Scientist: The binder covers a largely helical surface of a helix-turn-helix domain-containing protein, where lysines and arginines surround an exposed tyrosine.
The target is: MKLELIQAKRMYADNKSIDEIASALNKSKGTVYRWIKDNKEEFEEARKLKEITSDDMGEILDEAHKKMLLKIVENPEMLGNPKVADALVKIANVLEKMDKRREQEKKEKQHAEEEERGVLIVDDIKEEEKAT
The starting antibody Fv is: VH: QVQLVQSGAEVKKPGASVKVSCKASGYTFTSYYIHWVRQAPGQGLEWMGYIDPKNGKTKYAQNFQDRVTMTRDTSISTAYMELSRLRSDDTAVYYCAREDPYLNDVPALDYWGQGTTVTVSS VL: DIVMSQSPSSLSASVGDRVTITCKSSQSISDDDDDDIMVAWYQQKPGKSPKLLIYWTDELLSGVPDRFSGSGSGTDFTLTISSLQPEDFATYYCQQDYNGYTFGQGTKLEIK

The two are predicted to dock like this:
């Protein structure tokens, strides 16, 4: 029961349909609707947090990086501070990793939309490859 | 705003196939199921199935399982219903309609296409 | 599949009348004691596409007049029009989506 509710909330946050959630948990659609209705704030929060992680965090970090760069243009002697230079590199590395994650998520969504599954293999499963 | 616009009327012979299109506009096509519902002359509504445009998954009514194929093309926001081995009792108006199964909007068939008349006669 | 049986099949009424249409499912469409049930009601006028009125048994769609209401639980569901207007003469369909998707056979509401 508690585990099933946690699983339902995770699937809801991943934008799975009510039919997909019901099928995966072997429950009726009515039961799943009731879980969501009775826990609406918790389910909506989970969906909102998932959205922020995949999109908004990258934008927030990118904007912070741009603001830092603008301050350096106005005051170039900041580049003489090793902590400022190190922070710029660390932020750039995080943004690069987030961009790679977004591109992987786009490929996974595109793959799901084009056809049934299994047409395109994601990098992290290529070593074992089930039925490619 | 939200619109579902269907292809035009078709006249077919028994044994042929028909493919009806349903073009969506005014909303995110992949966020809603597309259902197909038919109505024979003077009769009630009969659910045929749905497609999830996000992934192409379908669910068909049992009595159409053998003969219906539902597809979509997300690049042009269009769903298709193909019914094969047509019989005279397949003469009906065929509707598409949308449903939000993701609970962001109304979880029912809130917008319908204008209908496509398919006539099966020799 | 769950069969939805509507009654009456047709009904004659006058403007201003209170009208009740019943829909009965072939089996209970709830898993427990709660009455939150996935039943919808549609209105169809001749030559037109169906129009959603009520979803989730009793939720009125935005823009639908409040003279329409829905209720029900278990196997028995109703659509009520509290004061019939000239534009309400149409055919009405119930629909369940608890397990599969099925429509009732329809109730034709005519001018008396």
């Amino acid at each position: 029961m508690k585990l099933e509710l946690i699983q339902a909330k995770r699937m809801y946050a991943d934008n799975k349909s009510i039919d997909e959630i019901a099928s995966a948990l072997n429950k009726s659609k009515g039961t799943v609707y009731r879980w969501i209705k009775d826990n609406k704030e918790e389910f909506e929060e989970a969906r909102k947090l998932k959205e922020i992680t995949s999109d908004d965090m990258g934008e927030i970090l990118d904007e912070a990086h741009k603001k830092m760069l603008l301050k350096i243009v106005e005051n170039p002697e900041m580049l003489g501070n090793p902590k400022v230079a190190d922070a710029l590199v660390k932020i750039a590395n995080v943004l690069e990793k987030m961009d790679k994650r977004r591109e992987q998520e786009k490929k996974e969504k595109q793959h799901a939309e084009e056809e049934e599954r299994g047409v395109l293999i994601v990098d992290d499963i290529k070593e074992e490859e089930k039925a490619t | 705003q939200v619109q579902l616009v269907q292809s035009g009327a078709e006249v077919k012979k028994p044994g042929a196939s028909v493919k009806v299109s349903c073009k969506a506009s005014g909303y995110t096509f992949t966020s809603y199921y597309i259902h197909w519902v038919r109505q024979a002359p003077g009769q009630g509504l009969e659910w045929m199935g749905y497609i999830d445009p996000k992934n192409g998954k379908t669910k068909y009514a049992q009595n159409f399982q053998d003969r219906v194929t539902m597809t979509r093309d997300t690049s042009i926001s269009t769903a298709y219903m193909e019914l094969s081995r047509l019989r005279s009792d397949d003469t009906a108006v065929y509707y598409c309609a949308r449903e939000d199964p993701y609970l962001n909007d109304v979880p029912a068939l809130d917008y319908w296409g204008q209908g496509t008349t398919v006539t099966v006669s020799s | 599949d769950i069969v939805m049986s509507q009654s009456p099949s047709s009904l004659s009424a006058s403007v201003g009348d209170r009208v009740t249409i019943t829909c009965k499912s072939s089996q209970s469409i709830s898993d427990d004691d709660d009455d939150d049930i996935m039943v919808a009601w549609y209105q169809q006028k001749p030559g037109k596409s169906p129009k959603l009125l009520i979803y989730w048994t009793d939720e009125l769609l935005s823009g639908v007049p409040d003279r329409f209401s829905g209720s029900g639980s278990g196997t028995d569901f109703t659509l009520t029009i509290s004061s019939l207007q000239p534009e309400d003469f149409a055919t009405y369909y119930c629909q369940q989506d608890y397990n599969g998707y099925t429509f009732g056979q329809g109730t034709k509401l005519e001018i008396k």
How do they meet?

Colleague: Every structure and binding effect here comes from computation, with nothing measured at the bench. Numbering is sequential along each chain; binder residues carry VH or VL, and all others are the target's. CDR-H3 lies along Asn15 to Ile18 and against Tyr33, while acidic CDR-L1 faces Arg34 and Lys37.

Scientist: The first candidate has VL p.Asp34Glu in CDR-L1 and VL p.Tyr101Lys in CDR-L3. The aspartate forms a salt bridge with Arg34, and the tyrosine hydrogen-bonds to Lys29. What happens?

Colleague: Predicted binding is about the same, so the start remains the working design. In a shifted pose, the glutamate rests on Arg34 without the bridge, and the lysine finds no lasting partner. New packing of VH Leu103 against Ile18 may compensate.

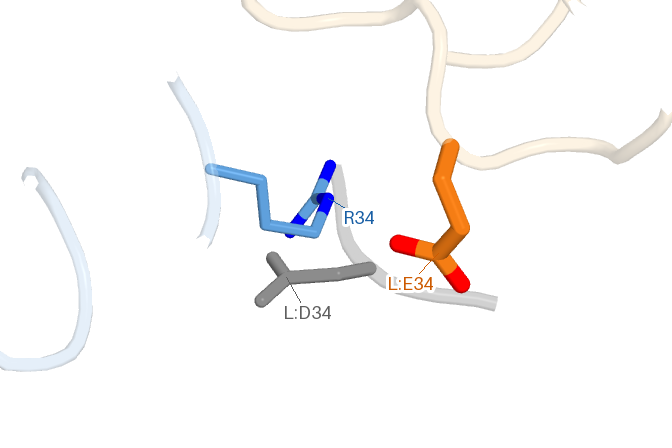
VL p.Asp34Glu beside Arg34, with the old side chain gray, the new one orange and target residues blue. Dashes in these pictures mark polar contacts in a single prediction; the text goes by what most predictions agree on, which may be fewer bonds.

Scientist: What about VH p.Tyr50Arg in CDR-H2 with VH p.Tyr102Pro in CDR-H3? The first tyrosine grazes Asp19; the second lies against Asn15, Lys16 and Ser17, its backbone hydrogen-bonded to Arg47.

Colleague: The pair underperforms in silico and is dropped. No reliable pose emerges, though proline could plausibly distort the loop and remove packing surface.

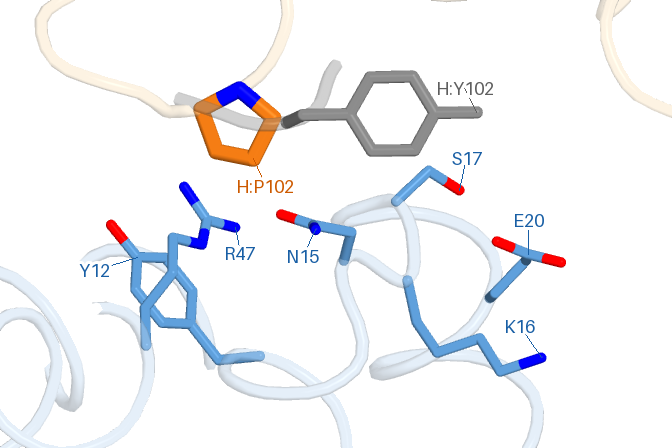
VH p.Tyr102Pro with target Asn15, Lys16, Ser17 and Arg47.

Scientist: And VH p.Lys54Trp with VH p.Asn55Met, both in CDR-H2? The lysine hydrogen-bonds to Asn15's backbone, and the asparagine brushes Glu20.

Colleague: They are predicted to diminish binding, so neither stays. Their placement is uncertain; greasy side chains may simply suit this polar edge poorly.

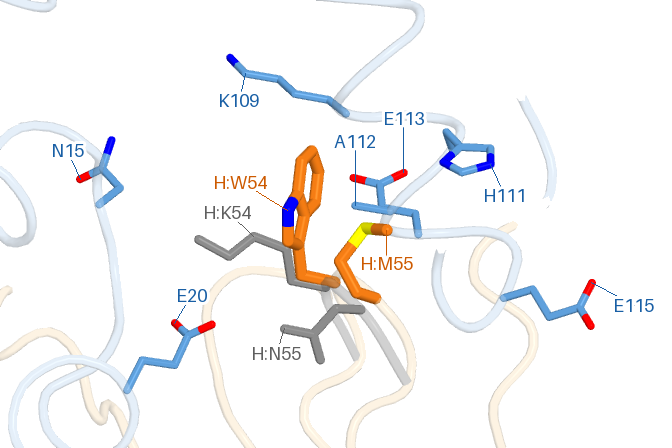
VH p.Lys54Trp and VH p.Asn55Met with target residues including Asn15 and Glu20.

Scientist: In CDR-H3, take VH p.Glu99Phe and VH p.Asn104Arg. The glutamate has no stable contact, while the asparagine hydrogen-bonds to Arg47.

Colleague: This candidate outperforms the start in silico and becomes the working design. The pose moves, and the arginine hydrogen-bonds to Asn15, forms a salt bridge with Glu51 and lies against Arg47 despite their like charges. The phenylalanine skims Tyr33, which gains a hydrogen bond from VL Asp97. Arginine's reach may help, but neither replacement is isolated.

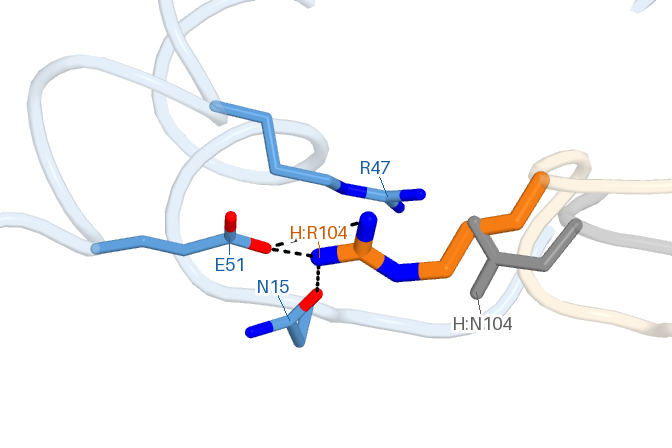
VH p.Asn104Arg with target Asn15, Arg47 and Glu51.

Scientist: How do VH p.Tyr102Asn and VL p.Tyr101Asn fare? These tyrosines cover Asn15 to Ser17 and bond to Lys29, respectively.

Colleague: They are predicted to diminish binding sharply and are discarded. There is no trustworthy pose, but small amides probably cannot fill the space of two aromatic rings.

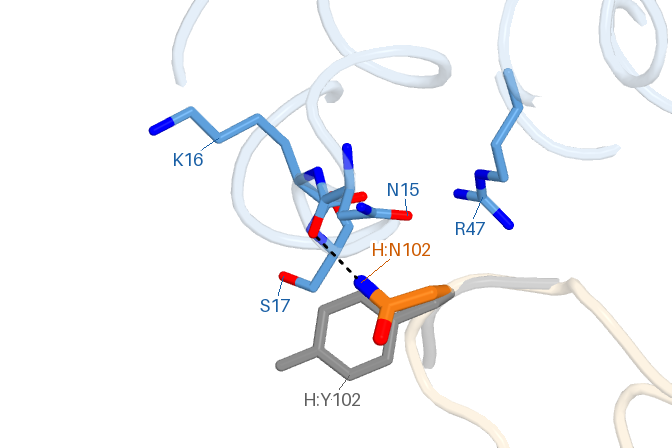
VH p.Tyr102Asn with target Asn15, Lys16, Ser17 and Arg47.

Scientist: Suppose VH p.Tyr102Leu replaces that same ring, alongside VL p.Asp97Thr in CDR-L3. The aspartate bonds to Tyr33 and, through its backbone, Lys29.

Colleague: That falls far below the working design in silico, so both are left out. The new contacts cannot be read reliably. Lost aromatic surface and lost negative charge near Lys29 are both possible causes.

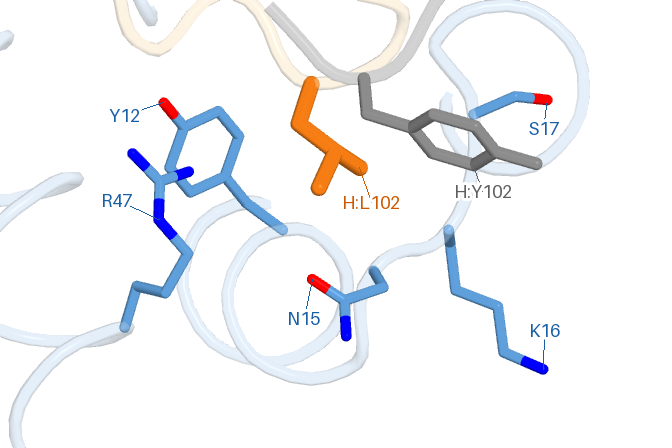
VH p.Tyr102Leu with target Tyr12, Asn15, Lys16, Ser17 and Arg47.

Scientist: What if that aspartate beside Lys29 and Tyr33 takes VL p.Asp97Tyr, together with VH p.Pro107Leu? The CDR-H3 proline only grazes Tyr33.

Colleague: This underperforms heavily in silico and is set aside. Without a dependable pose, crowding around Tyr33 or loss of the acid remains a guess.

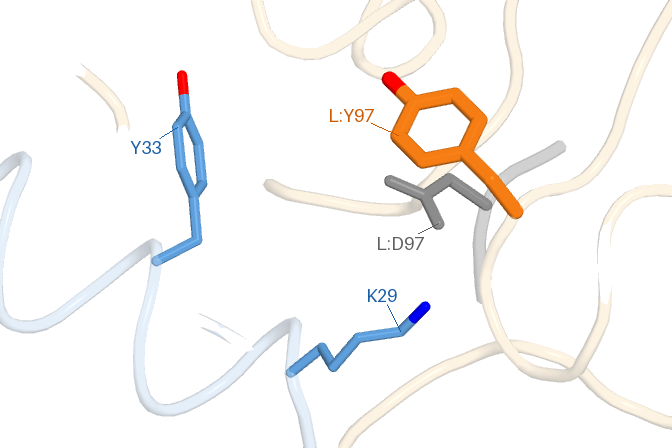
VL p.Asp97Tyr with target Lys29 and Tyr33.

Scientist: Consider VL p.Asp97Gln at the same spot, plus VH p.Arg104Gln, replacing the arginine that reaches Asn15, Arg47 and Glu51.

Colleague: Predicted binding diminishes greatly, and the working design stands. VH Gln104 bonds only to Arg47, while VL Gln97 keeps the backbone bond to Lys29 but loses Tyr33. Neutral amides seem poor substitutes for one or both charges.

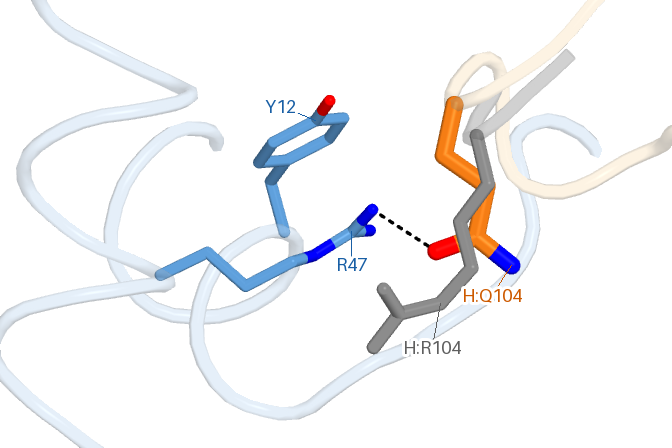
VH p.Arg104Gln with target Tyr12 and Arg47.

Scientist: Back in CDR-H2, what of VH p.Tyr50Arg with VH p.Lys54Leu? The old residues lightly touch Asp19 and Asn15, respectively.

Colleague: The candidate underperforms in silico and is not kept. The pose changes, with the arginine merely brushing Asp19 and the leucine Glu113. No salt bridge forms there, and such faint contacts do not explain the decline.

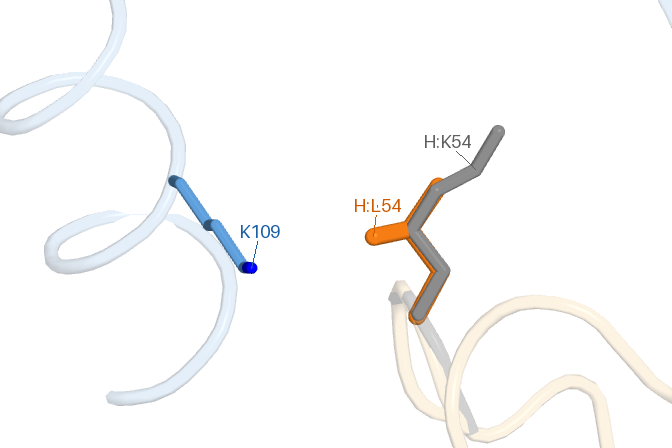
VH p.Lys54Leu with target Lys109.

Scientist: Next come VL p.Asp31Thr in CDR-L1 and VL p.Trp56Pro in CDR-L2. The aspartate hydrogen-bonds to Ser28 and Thr31; the tryptophan rests on Tyr33 and Lys37.

Colleague: It is roughly a tie in silico, so neither is adopted. The proline still meets Tyr33, and the threonine skims Ser28. The shifted pose loses salt bridges to Glu51 and Lys37 and the VL Asp97 bond to Tyr33. However, VL Asp32 now bonds to Thr31 and Ser28's backbone, perhaps offsetting the losses.

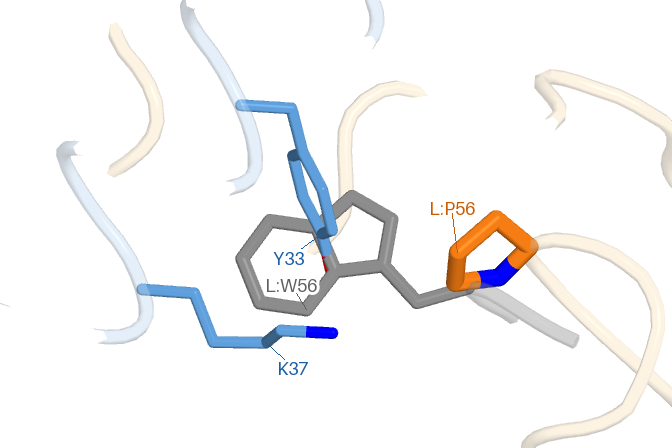
VL p.Trp56Pro with target Tyr33 and Lys37.

Scientist: And VH p.Tyr102Phe with VL p.Asp31Gly? That alters the ring over Asn15 to Ser17 and the acid bonded to Ser28 and Thr31.

Colleague: Together they are predicted to diminish binding and are dropped. Phenylalanine preserves the tyrosine's contacts as the pose moves, whereas glycine holds nothing steadily. That suggests a cost in CDR-L1, although the missing hydroxyl could matter too.

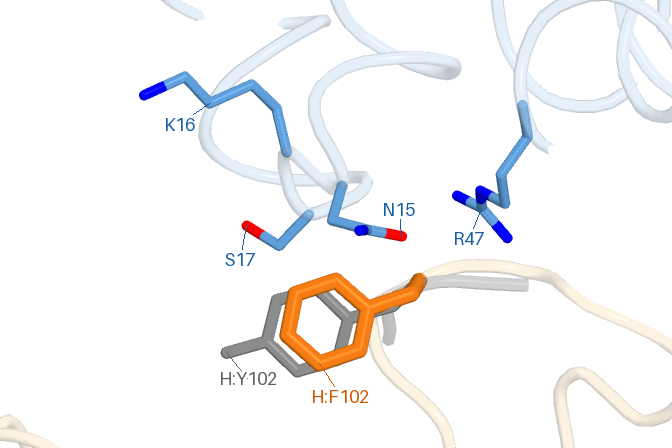
VH p.Tyr102Phe with target Asn15, Lys16, Ser17 and Arg47.

Scientist: How about VH p.Arg104Tyr and VL p.Ile37Phe? The arginine meets Asn15, Arg47 and Glu51, and the CDR-L1 isoleucine sits against Tyr33 and Arg34.

Colleague: In silico they underperform, leaving the working design unchanged. The tyrosine retains Asn15 and Arg47 but cannot form the Glu51 salt bridge, and the phenylalanine trades Tyr33 for Lys37. Hydrogen bonds to Tyr12 and Tyr33 also disappear, so the rings may push the binder into a poorer fit.

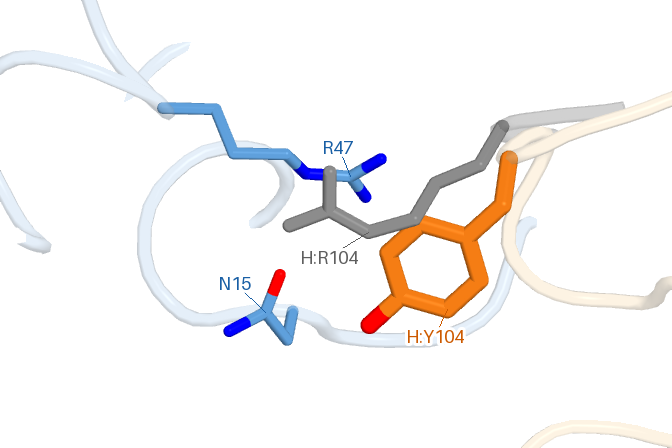
VH p.Arg104Tyr with target Asn15 and Arg47.

Scientist: Within CDR-L1, take VL p.Ile29Ser and VL p.Asp34Glu. The isoleucine has no persistent target contact, and the aspartate now just brushes Thr31 and Arg34.

Colleague: This is predicted to boost binding and becomes the working design. The glutamate forms a salt bridge with Lys27 and a backbone hydrogen bond to Thr31, though it approaches like-charged Glu4. VL Asp35 and VL Asp36 also gain contacts, suggesting a reseated loop. The glutamate appeared earlier in a tie, so any benefit from it may depend on context.

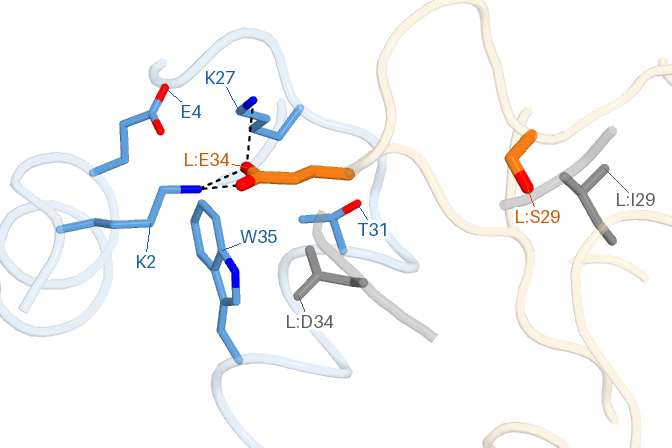
VL p.Asp34Glu and VL p.Ile29Ser with target residues including Glu4, Lys27 and Thr31.

Scientist: What follows from VL p.Thr57Ile in CDR-L2 and VL p.Gly100Ser in CDR-L3? The threonine has no regular target partner, and the glycine grazes Lys29.

Colleague: The pair outperforms in silico and is carried forward. Neither new residue steadily touches the target, so the effect is probably indirect. As the pose adjusts, VL Asp35 bonds to Ser28 and Thr31's backbone, VL Tyr98 settles against Gly30, and the Lys27 salt bridge is lost.

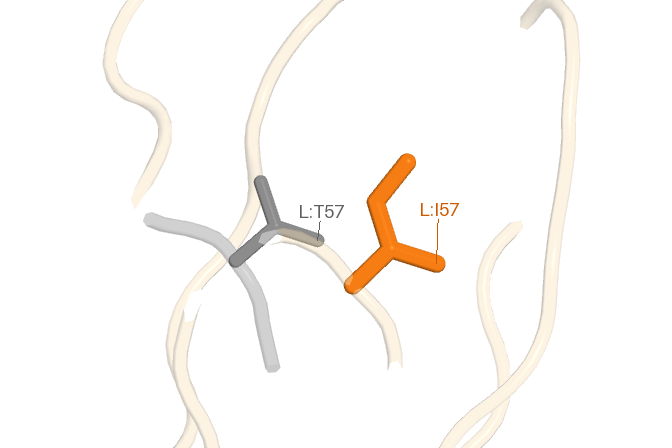
VL p.Thr57Ile, with no target residue near enough to draw.

Scientist: And VH p.Tyr102Leu with VL p.Asp35His? The tyrosine still covers Asn15 to Ser17, while the CDR-L1 aspartate engages Ser28, Gly30 and Thr31.

Colleague: Predicted binding diminishes, so neither is retained. Leucine loses Asn15, histidine bonds only to Thr31, and packing on Ile36 and Gly30 slips elsewhere. Both loops appear to fit less closely.

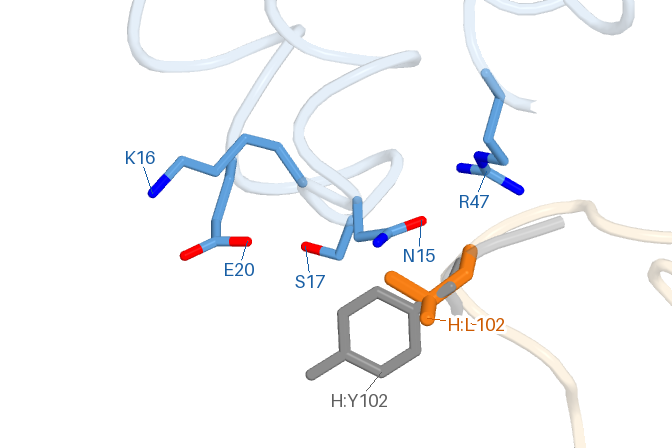
VH p.Tyr102Leu with target Asn15, Lys16, Ser17, Glu20 and Arg47.

Scientist: Which design comes out best overall?

Colleague: The one carrying VH p.Glu99Phe, VH p.Asn104Arg, VL p.Ile29Ser, VL p.Asp34Glu, VL p.Thr57Ile and VL p.Gly100Ser. It far outperforms the start in silico, with a confidently modelled interface.
Its sequence is: VH: QVQLVQSGAEVKKPGASVKVSCKASGYTFTSYYIHWVRQAPGQGLEWMGYIDPKNGKTKYAQNFQDRVTMTRDTSISTAYMELSRLRSDDTAVYYCARFDPYLRDVPALDYWGQGTTVTVSS VL: DIVMSQSPSSLSASVGDRVTITCKSSQSSSDDDEDDIMVAWYQQKPGKSPKLLIYWIDELLSGVPDRFSGSGSGTDFTLTISSLQPEDFATYYCQQDYNSYTFGQGTKLEIK

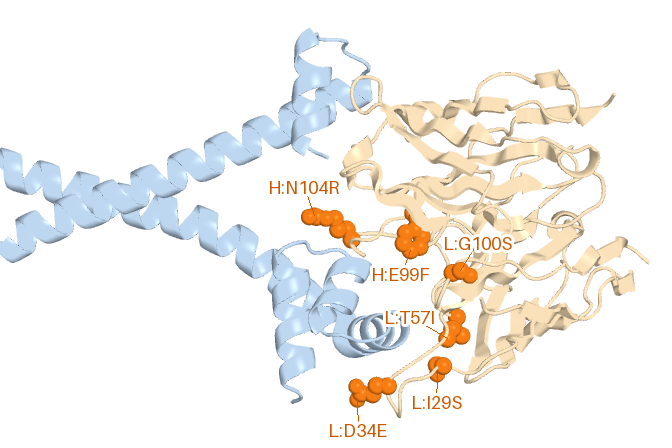
The whole final complex, with the target pale blue, the binder pale orange and side chains differing from the start as orange spheres.

Scientist: So what does this target want from a binder?

Colleague: The predictions favor a close-fitting CDR-H3: VH Pro101 pairing backbones with Ile18, an aromatic VH Tyr102 over Asn15 to Ser17, hydrophobic VH Leu103 against Ile18, Tyr33 and Ile36, and long VH Arg104 reaching Asn15, though its Glu51 bridge does not persist.

They also favor acids facing the basic patch: VL Asp97 at Lys29, VL Asp36 at Arg34, and VL Asp58 and VL Glu59 at Lys37. VL Asp31 and VL Asp35 supply hydrogen bonds around Thr31, while VL Met38 and VL Trp56 cover Tyr33.

They disfavor replacing VL Asp97, VH Tyr102 or VH Arg104, putting arginine at VH position 50, or making VH Lys54 hydrophobic. Since every replacement comes paired with another, each of these preferences remains an inference.